Nanobody substitutions against a Ponticaulis response regulatory domain-containing protein

Target sequence: MTGPFSGHALLVEDNTIIALDVADMLESMGAAQVHVANNCDEAMDILNNHPIAYAVVDVMLDGQTCEPVALSLSQQAIPFIYASGMNELQASLPEAPNVTKPYSPDALLSALENSIRRGWDLKPA

Starting nanobody (VHH) sequence: QVQLVETGGGLVQPGGSLRLSCTASGFTDNIVTMTWYRQAPGKQRELVAVINLYFDLTNYTDSVRGRFTISRDNTKNMVYLQMNSLKPEDTAVYYCNVNNGSSWGQGTQVTVSS

The site on this Ponticaulis protein consists mostly of loops, including target residues P4 to G7, H50 to A53, A77 to P79 and W120 to P124, with helical residues such as Q75, Q76 and I116 alongside. Numbering is sequential along each chain and follows no antibody scheme. All structures here are models, and all binding effects are computed from them rather than measured.

Each mutant is made from, and compared with, the parent: the leading design at that point. Substitutions are always in the binder.

1. In CDR2, N52 hydrogen-bonds to the backbone of target A77, and F55 lies against target P4, F5, P79 and I116. What would you expect from N52R+F55S? Prediction: much weaker binding. The mutant cannot be placed on the target with confidence. Both a compact hydrogen-bonding group and a ring facing a hydrophobic patch are gone, and either loss could be responsible.

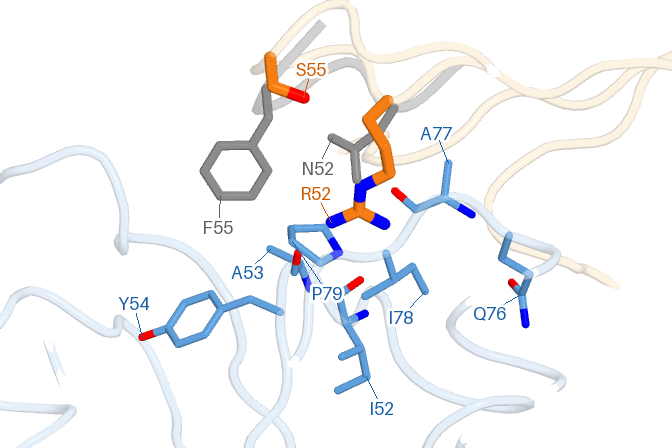
N52R+F55S laid onto the parent's pose near target A77 and P79, with old side chains gray, new ones orange and target residues blue. The close-ups each come from a single predicted structure, whose polar contacts are dashed; some don't hold up in repeat predictions, and the text doesn't count them.

2. L57, also in CDR2, rests against target P79 and W120. True or false: L57T would outperform the parent. Prediction: false, it falls far behind. No reliable binding pose emerges. Threonine is shorter and more polar than leucine, and probably covers these nonpolar rings poorly.

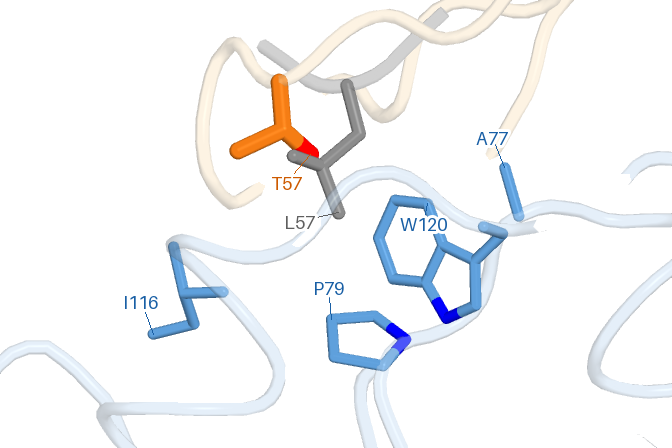
L57T with target A77, P79, I116 and W120.

3. F55 occupies the patch formed by target P4, F5, P79 and I116. Good or bad for binding: F55W? Prediction: good, and this mutant becomes the parent. Tryptophan keeps those contacts, reaches target Y54 and hydrogen-bonds to the backbone of target A53. The binder's own Y54 gains hydrogen bonds to the backbone of target P4 and S6. The larger ring probably fills the patch better, while its NH offers a donor that phenylalanine lacks.

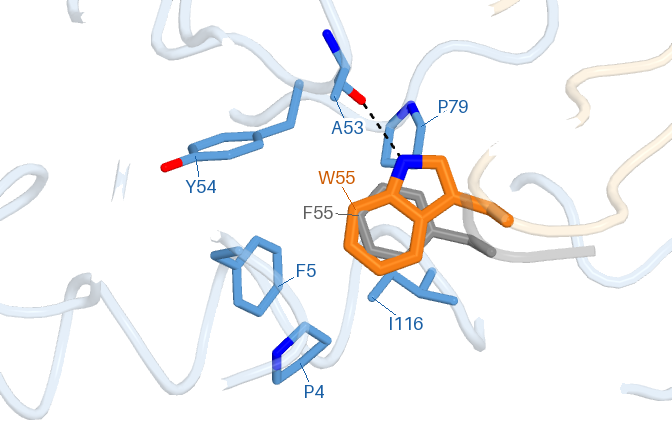
F55W among target P4, F5, A53, Y54, P79 and I116.

4. L57 touches target P79 and W120. Is the interaction likely to be reinforced by L57M? Prediction: no, it is likely undermined. Methionine keeps target W120 and reaches A77 and G119 but leaves P79, and binder N59 loses touch with target L122. Being hydrophobic seems insufficient here, and leucine's branched shape may matter too.

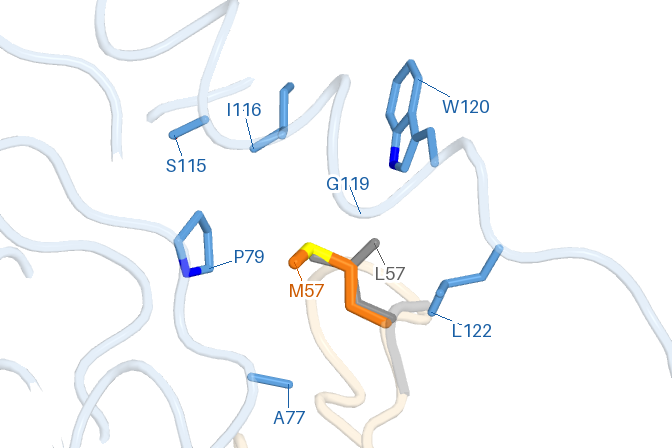
L57M with target A77, P79, G119 and W120.

5. N100 in CDR3 sits against target Q76. If you introduce N100R, does binding go down? Prediction: yes, it drops sharply. Arginine retains target Q76 and hydrogen-bonds to Q75. Binder N52 gains a bond to the backbone of target Q76, while binder Y54 loses its bond to the backbone of target S6. These contacts do not explain so large a fall.

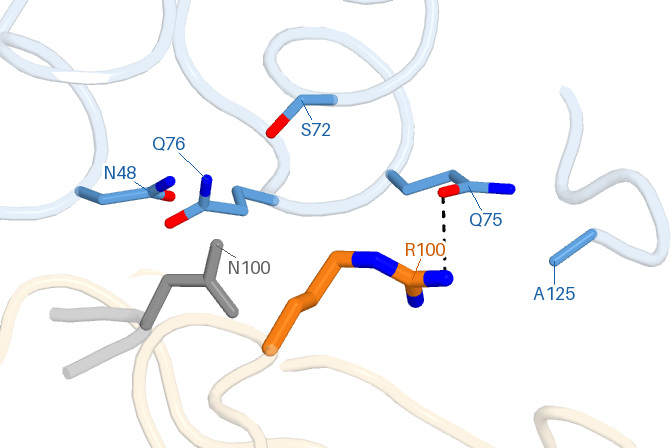
N100R near target N48, Q75 and Q76.

6. Binder Y54 in CDR2 lies over target G7 and A53, hydrogen-bonding to the backbone of target P4, S6 and G7 and to the S6 side chain. N100 touches target Q76. What would you expect from Y54R+N100S? Prediction: weaker binding. R54 keeps only target A53 and the S6 side-chain bond, and S100 merely grazes target Q76, although binder L57 reaches target I116. Losing the flat ring may hurt, but the substitutions cannot be judged separately.

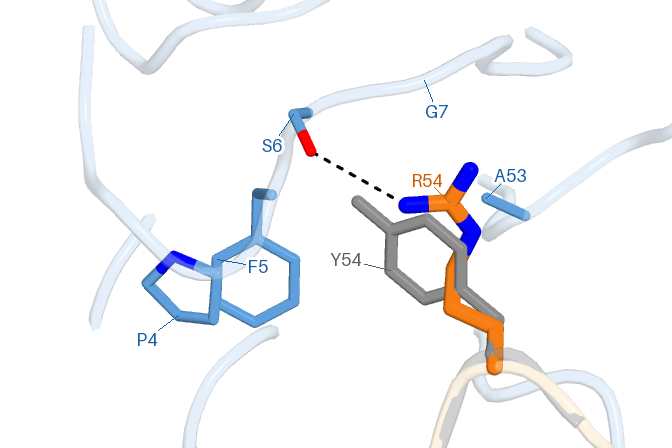
The Y54R substitution beside target P4, S6, G7 and A53.

7. W55 contacts target P4, F5, Y54, P79 and I116 and bonds to the backbone of target A53. True or false: W55M would outperform the parent. Prediction: false, it does far worse. The modelled complex is too uncertain to interpret. With phenylalanine workable and tryptophan better, this patch appears to need a broad, rigid ring, which methionine cannot supply.

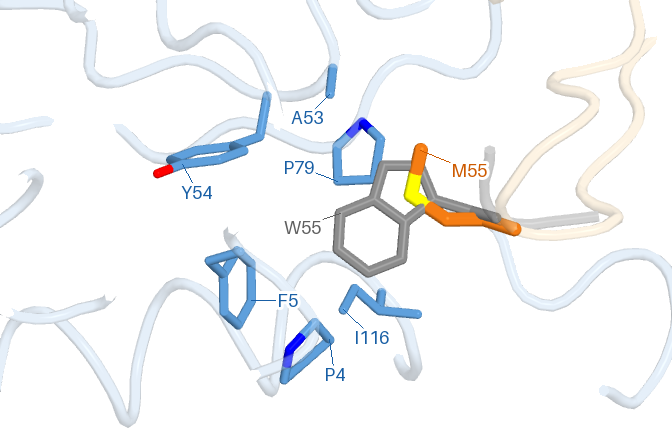
W55M laid onto the parent's pose among target P4, F5, A53, P79 and I116.

8. N30 in CDR1 touches target P51, while T58 in CDR2 has no lasting contact with the target. Good or bad for binding: N30D+T58I? Prediction: good, and both substitutions pass into the new parent. D30 only brushes target P51, and I58 lightly meets target W120, D121 and L122. Isoleucine favors an extended backbone and may help CDR2 lie along that loop, but neither substitution is tested alone.

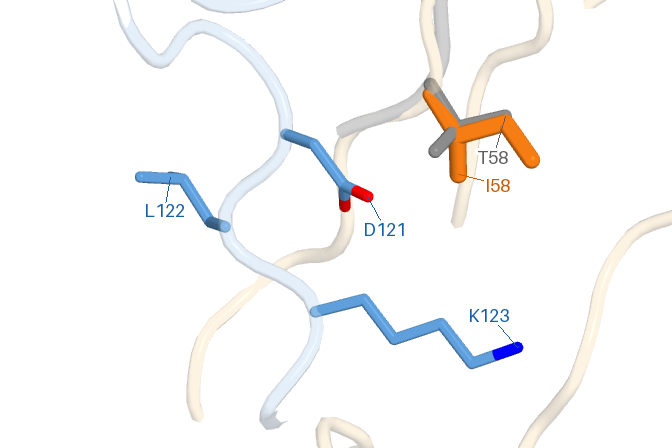
The T58I substitution beside target D121, L122 and K123.

9. In this parent, N100 hydrogen-bonds to target N48 as well as touching Q76. Is the interaction likely to be reinforced by N100Q? Prediction: no, it is likely left about as is, so N100 stays. Glutamine keeps the contact with target Q76 but drops the bond to N48. That bond seems dispensable when a similar neutral amide takes the position.

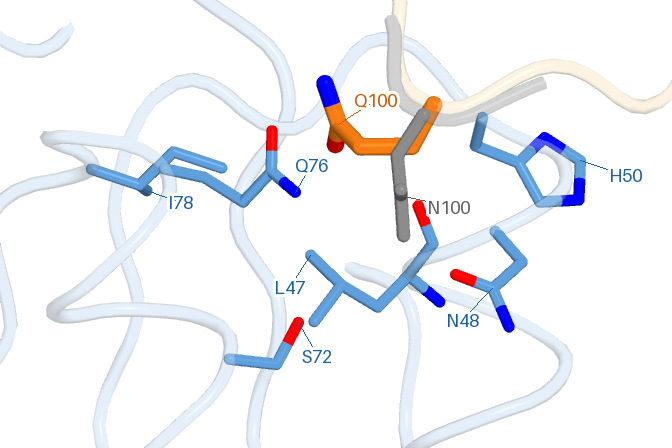
N100Q near target N48 and Q76.

10. V50 in CDR2 lies against target Q76. If you introduce V50A, does binding go down? Prediction: no, it goes up, and A50 is carried forward. Alanine still touches target Q76. Binder L57 gains target I116, while binder N59 gives up a bond to the backbone of target S74. A smaller side chain may let CDR2 settle more closely onto the target.

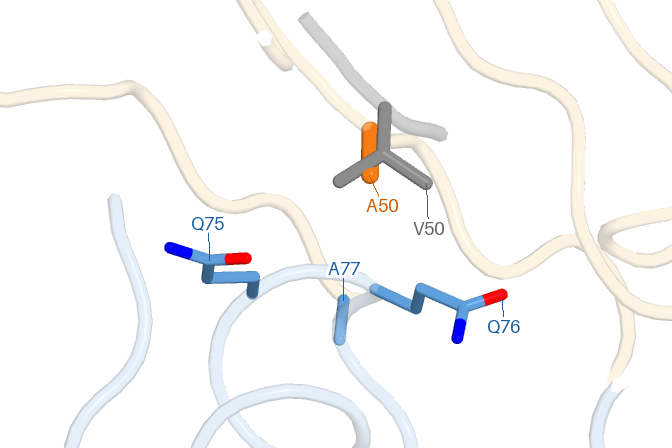
V50A facing target Q75, Q76 and A77.

11. Binder Y54 covers target G7 and A53 and hydrogen-bonds to target P4, S6 and G7. What would you expect from Y54F? Prediction: roughly unchanged binding, so the parent keeps tyrosine. The hydrogen bonds disappear with the hydroxyl, but the ring stays on target G7 and A53, and binder D30 gains contact with target P51. The ring probably supplies most of this position's value.

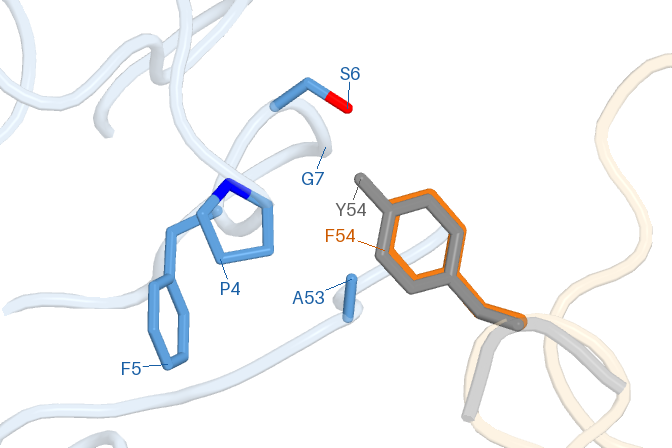
Y54F beside target P4, S6, G7 and A53.

12. N100 still bonds to target N48 and touches Q76, in a parent that now includes D30, A50 and I58. True or false: N100R would outperform this parent. Prediction: false, it underperforms. Arginine preserves both interactions, yet binder D56 loses target K123 and framework T69 loses target P124. The long, charged side chain may shift the whole binder, since contacts away from position 100 change in both arginine mutants.

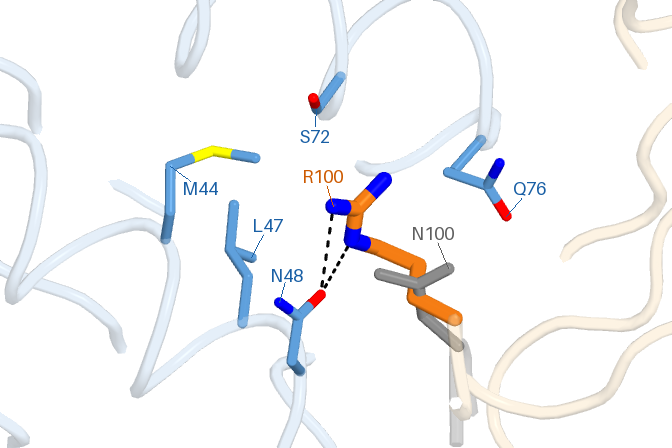
N100R near target L47, N48 and Q76.

13. D56 in CDR2 rests against target K123. Good or bad for binding: D56Y? Prediction: bad. Tyrosine still meets target K123, but neighboring binder L57 loses target I116. A small acidic residue may suit the positive lysine better than a bulky ring does, although no salt bridge appears in the parent.

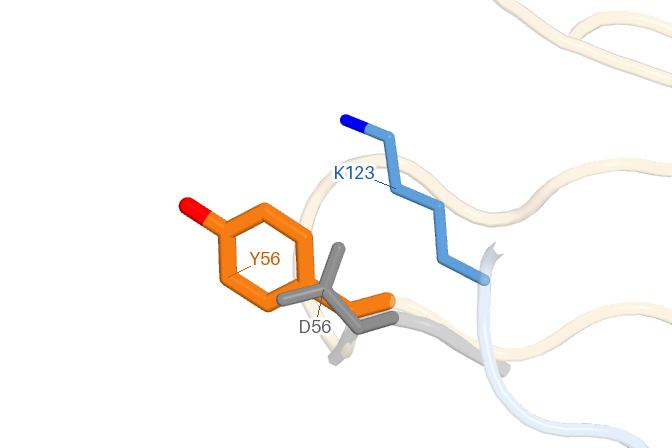
D56Y next to target K123.

14. T33 in CDR1 touches target I78, and L57 now contacts target P79, I116 and W120. Is the interaction likely to be reinforced by T33S+L57H? Prediction: no, it is likely badly undermined. The mutant has no dependable placement on the target. A polar histidine facing a hydrophobic surface fits the earlier trouble at position 57, but losing the methyl group of T33 could also contribute.

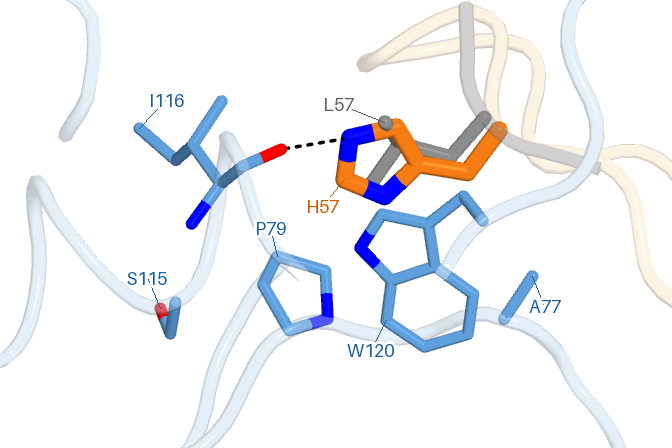
The L57H substitution with target P79, I116 and W120.

15. The parent's D56 lies beside target K123. If you introduce D56I, does binding go down? Prediction: yes, it drops steeply. Isoleucine makes only faint contact with target L122 and K123, and binder L57 again loses target I116. As with tyrosine, removing the aspartate may cost a favorable charge or disturb the CDR2 turn that positions L57.

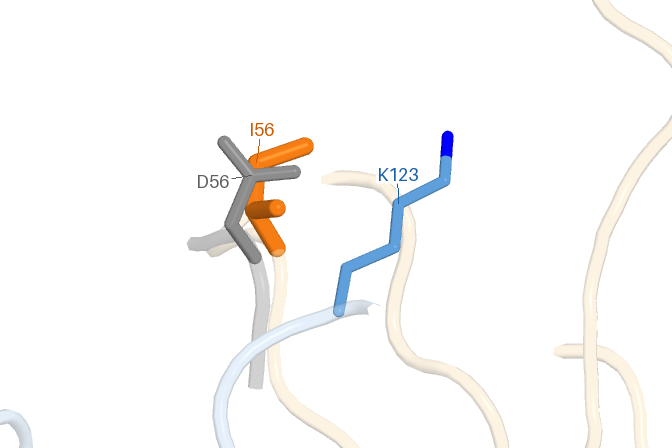
D56I next to target K123.

16. D56 meets target K123, and L57 meets target P79, I116 and W120. What would you expect from D56W+L57F? Prediction: much weaker binding. F57 keeps leucine's partners, while W56 touches target P124 instead of K123. Binder T33 gains a hydrogen bond to target Q76, but I58 loses target K123, Y60 loses its backbone bond to target D121, and R65 loses close contact with that aspartate. The added bulk may push this target loop away, though neither ring can be blamed alone.

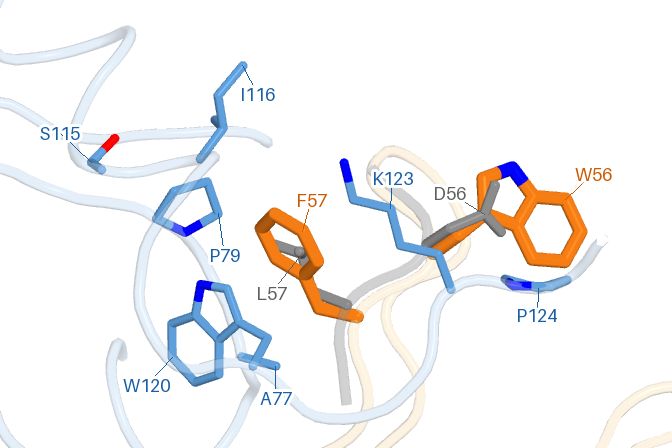
D56W+L57F with target P79, I116, W120, K123 and P124.

17. N59 in CDR2 hydrogen-bonds to the backbone of target Q75, and N100 engages target N48 and Q76. True or false: N59G+N100S would outperform the parent. Prediction: false, it trails by a wide margin. G59 has no persistent target contact. S100 bonds to target S72 and Q76, and binder T33 also bonds to target Q76. However, binder D56 loses target K123, L57 loses target I116, and I58 loses its backbone pairing with target D121. Glycine may loosen CDR2, but its effect is not separated from serine's.

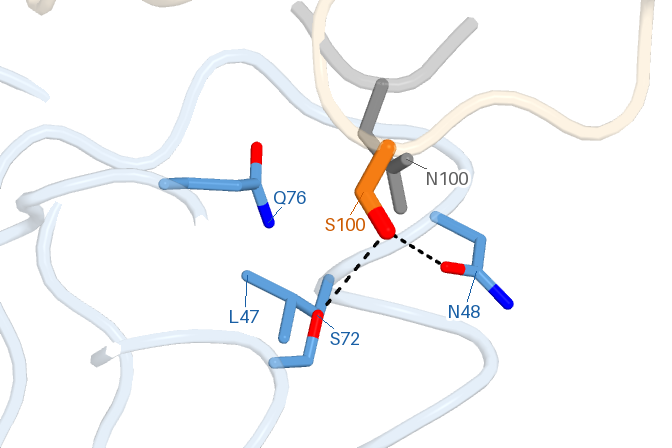
The N100S substitution near target N48, S72 and Q76.

18. The side chain of N59 reaches the backbone of target Q75. Good or bad for binding: N59S? Prediction: bad. Serine touches target A77 but makes no bond to Q75. It is probably too short to bridge the gap, as glycine would also be.

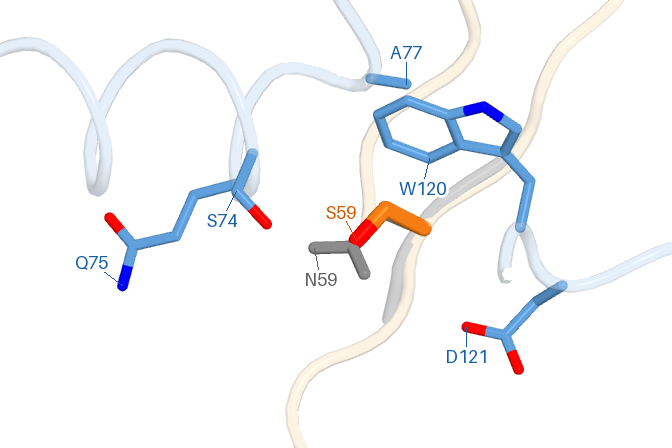
N59S near target S74, Q75 and A77.

19. A50 sits against target Q76. Is the interaction likely to be reinforced by A50M? Prediction: no, it is likely severely undermined. Methionine adds target A77, and binder D30, V32 and N59 gain contacts with target P51, I52 and L122, respectively. But binder L47 loses target Q75, D56 loses target K123, and L57 loses target I116. Given that alanine also beats valine, bulk here probably props the binder out of its better position.

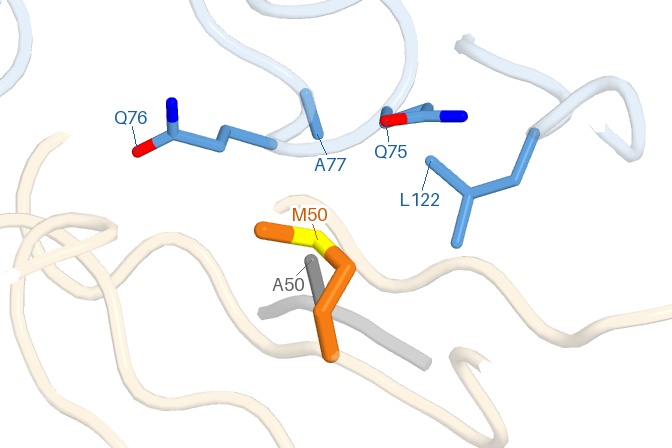
A50M facing target Q75, Q76 and A77.

The best design overall is mutant 10, which carries N30D+V50A+F55W+T58I. It has a confidently modelled interface and is predicted to bind far better than the starting nanobody.

Final sequence: QVQLVETGGGLVQPGGSLRLSCTASGFTDDIVTMTWYRQAPGKQRELVAAINLYWDLINYTDSVRGRFTISRDNTKNMVYLQMNSLKPEDTAVYYCNVNNGSSWGQGTQVTVSS

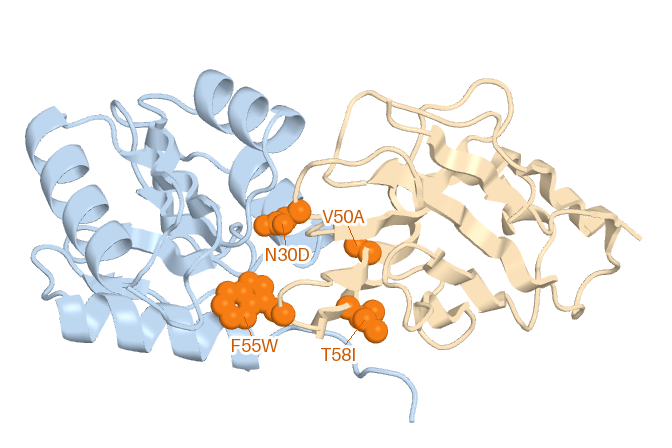
The whole final complex, with the target pale blue, the binder pale orange and the side chains that differ from the start as orange spheres.

The predictions favor a binder whose CDR2 carries the interface. They favor a large aromatic at binder position 55, ideally tryptophan, against target P4, F5, P79 and I116, and leucine at 57 against target P79, I116 and W120. Binder position 54 suits an aromatic ring, with or without a hydroxyl, and position 50 does best small. Aspartate is preferred at 56 beside target K123, asparagine at 59 for the backbone of target Q75, and a neutral amide at 100 beside target Q76.

D30 and I58 are supported only as a pair, with I58 and framework Y60 and R65 meeting target D121 in the final model. Binder N52 keeps its bond to the backbone of target A77, though it is never changed alone.

The predictions argue against bulk at binder position 50, nonaromatic residues at 55, hydrophobic replacements at 56, exchanging leucine at 57, shortening 59 and arginine at 100. New local contacts do not by themselves signal an improvement, especially when CDR2 loses its hold on target I116 and K123.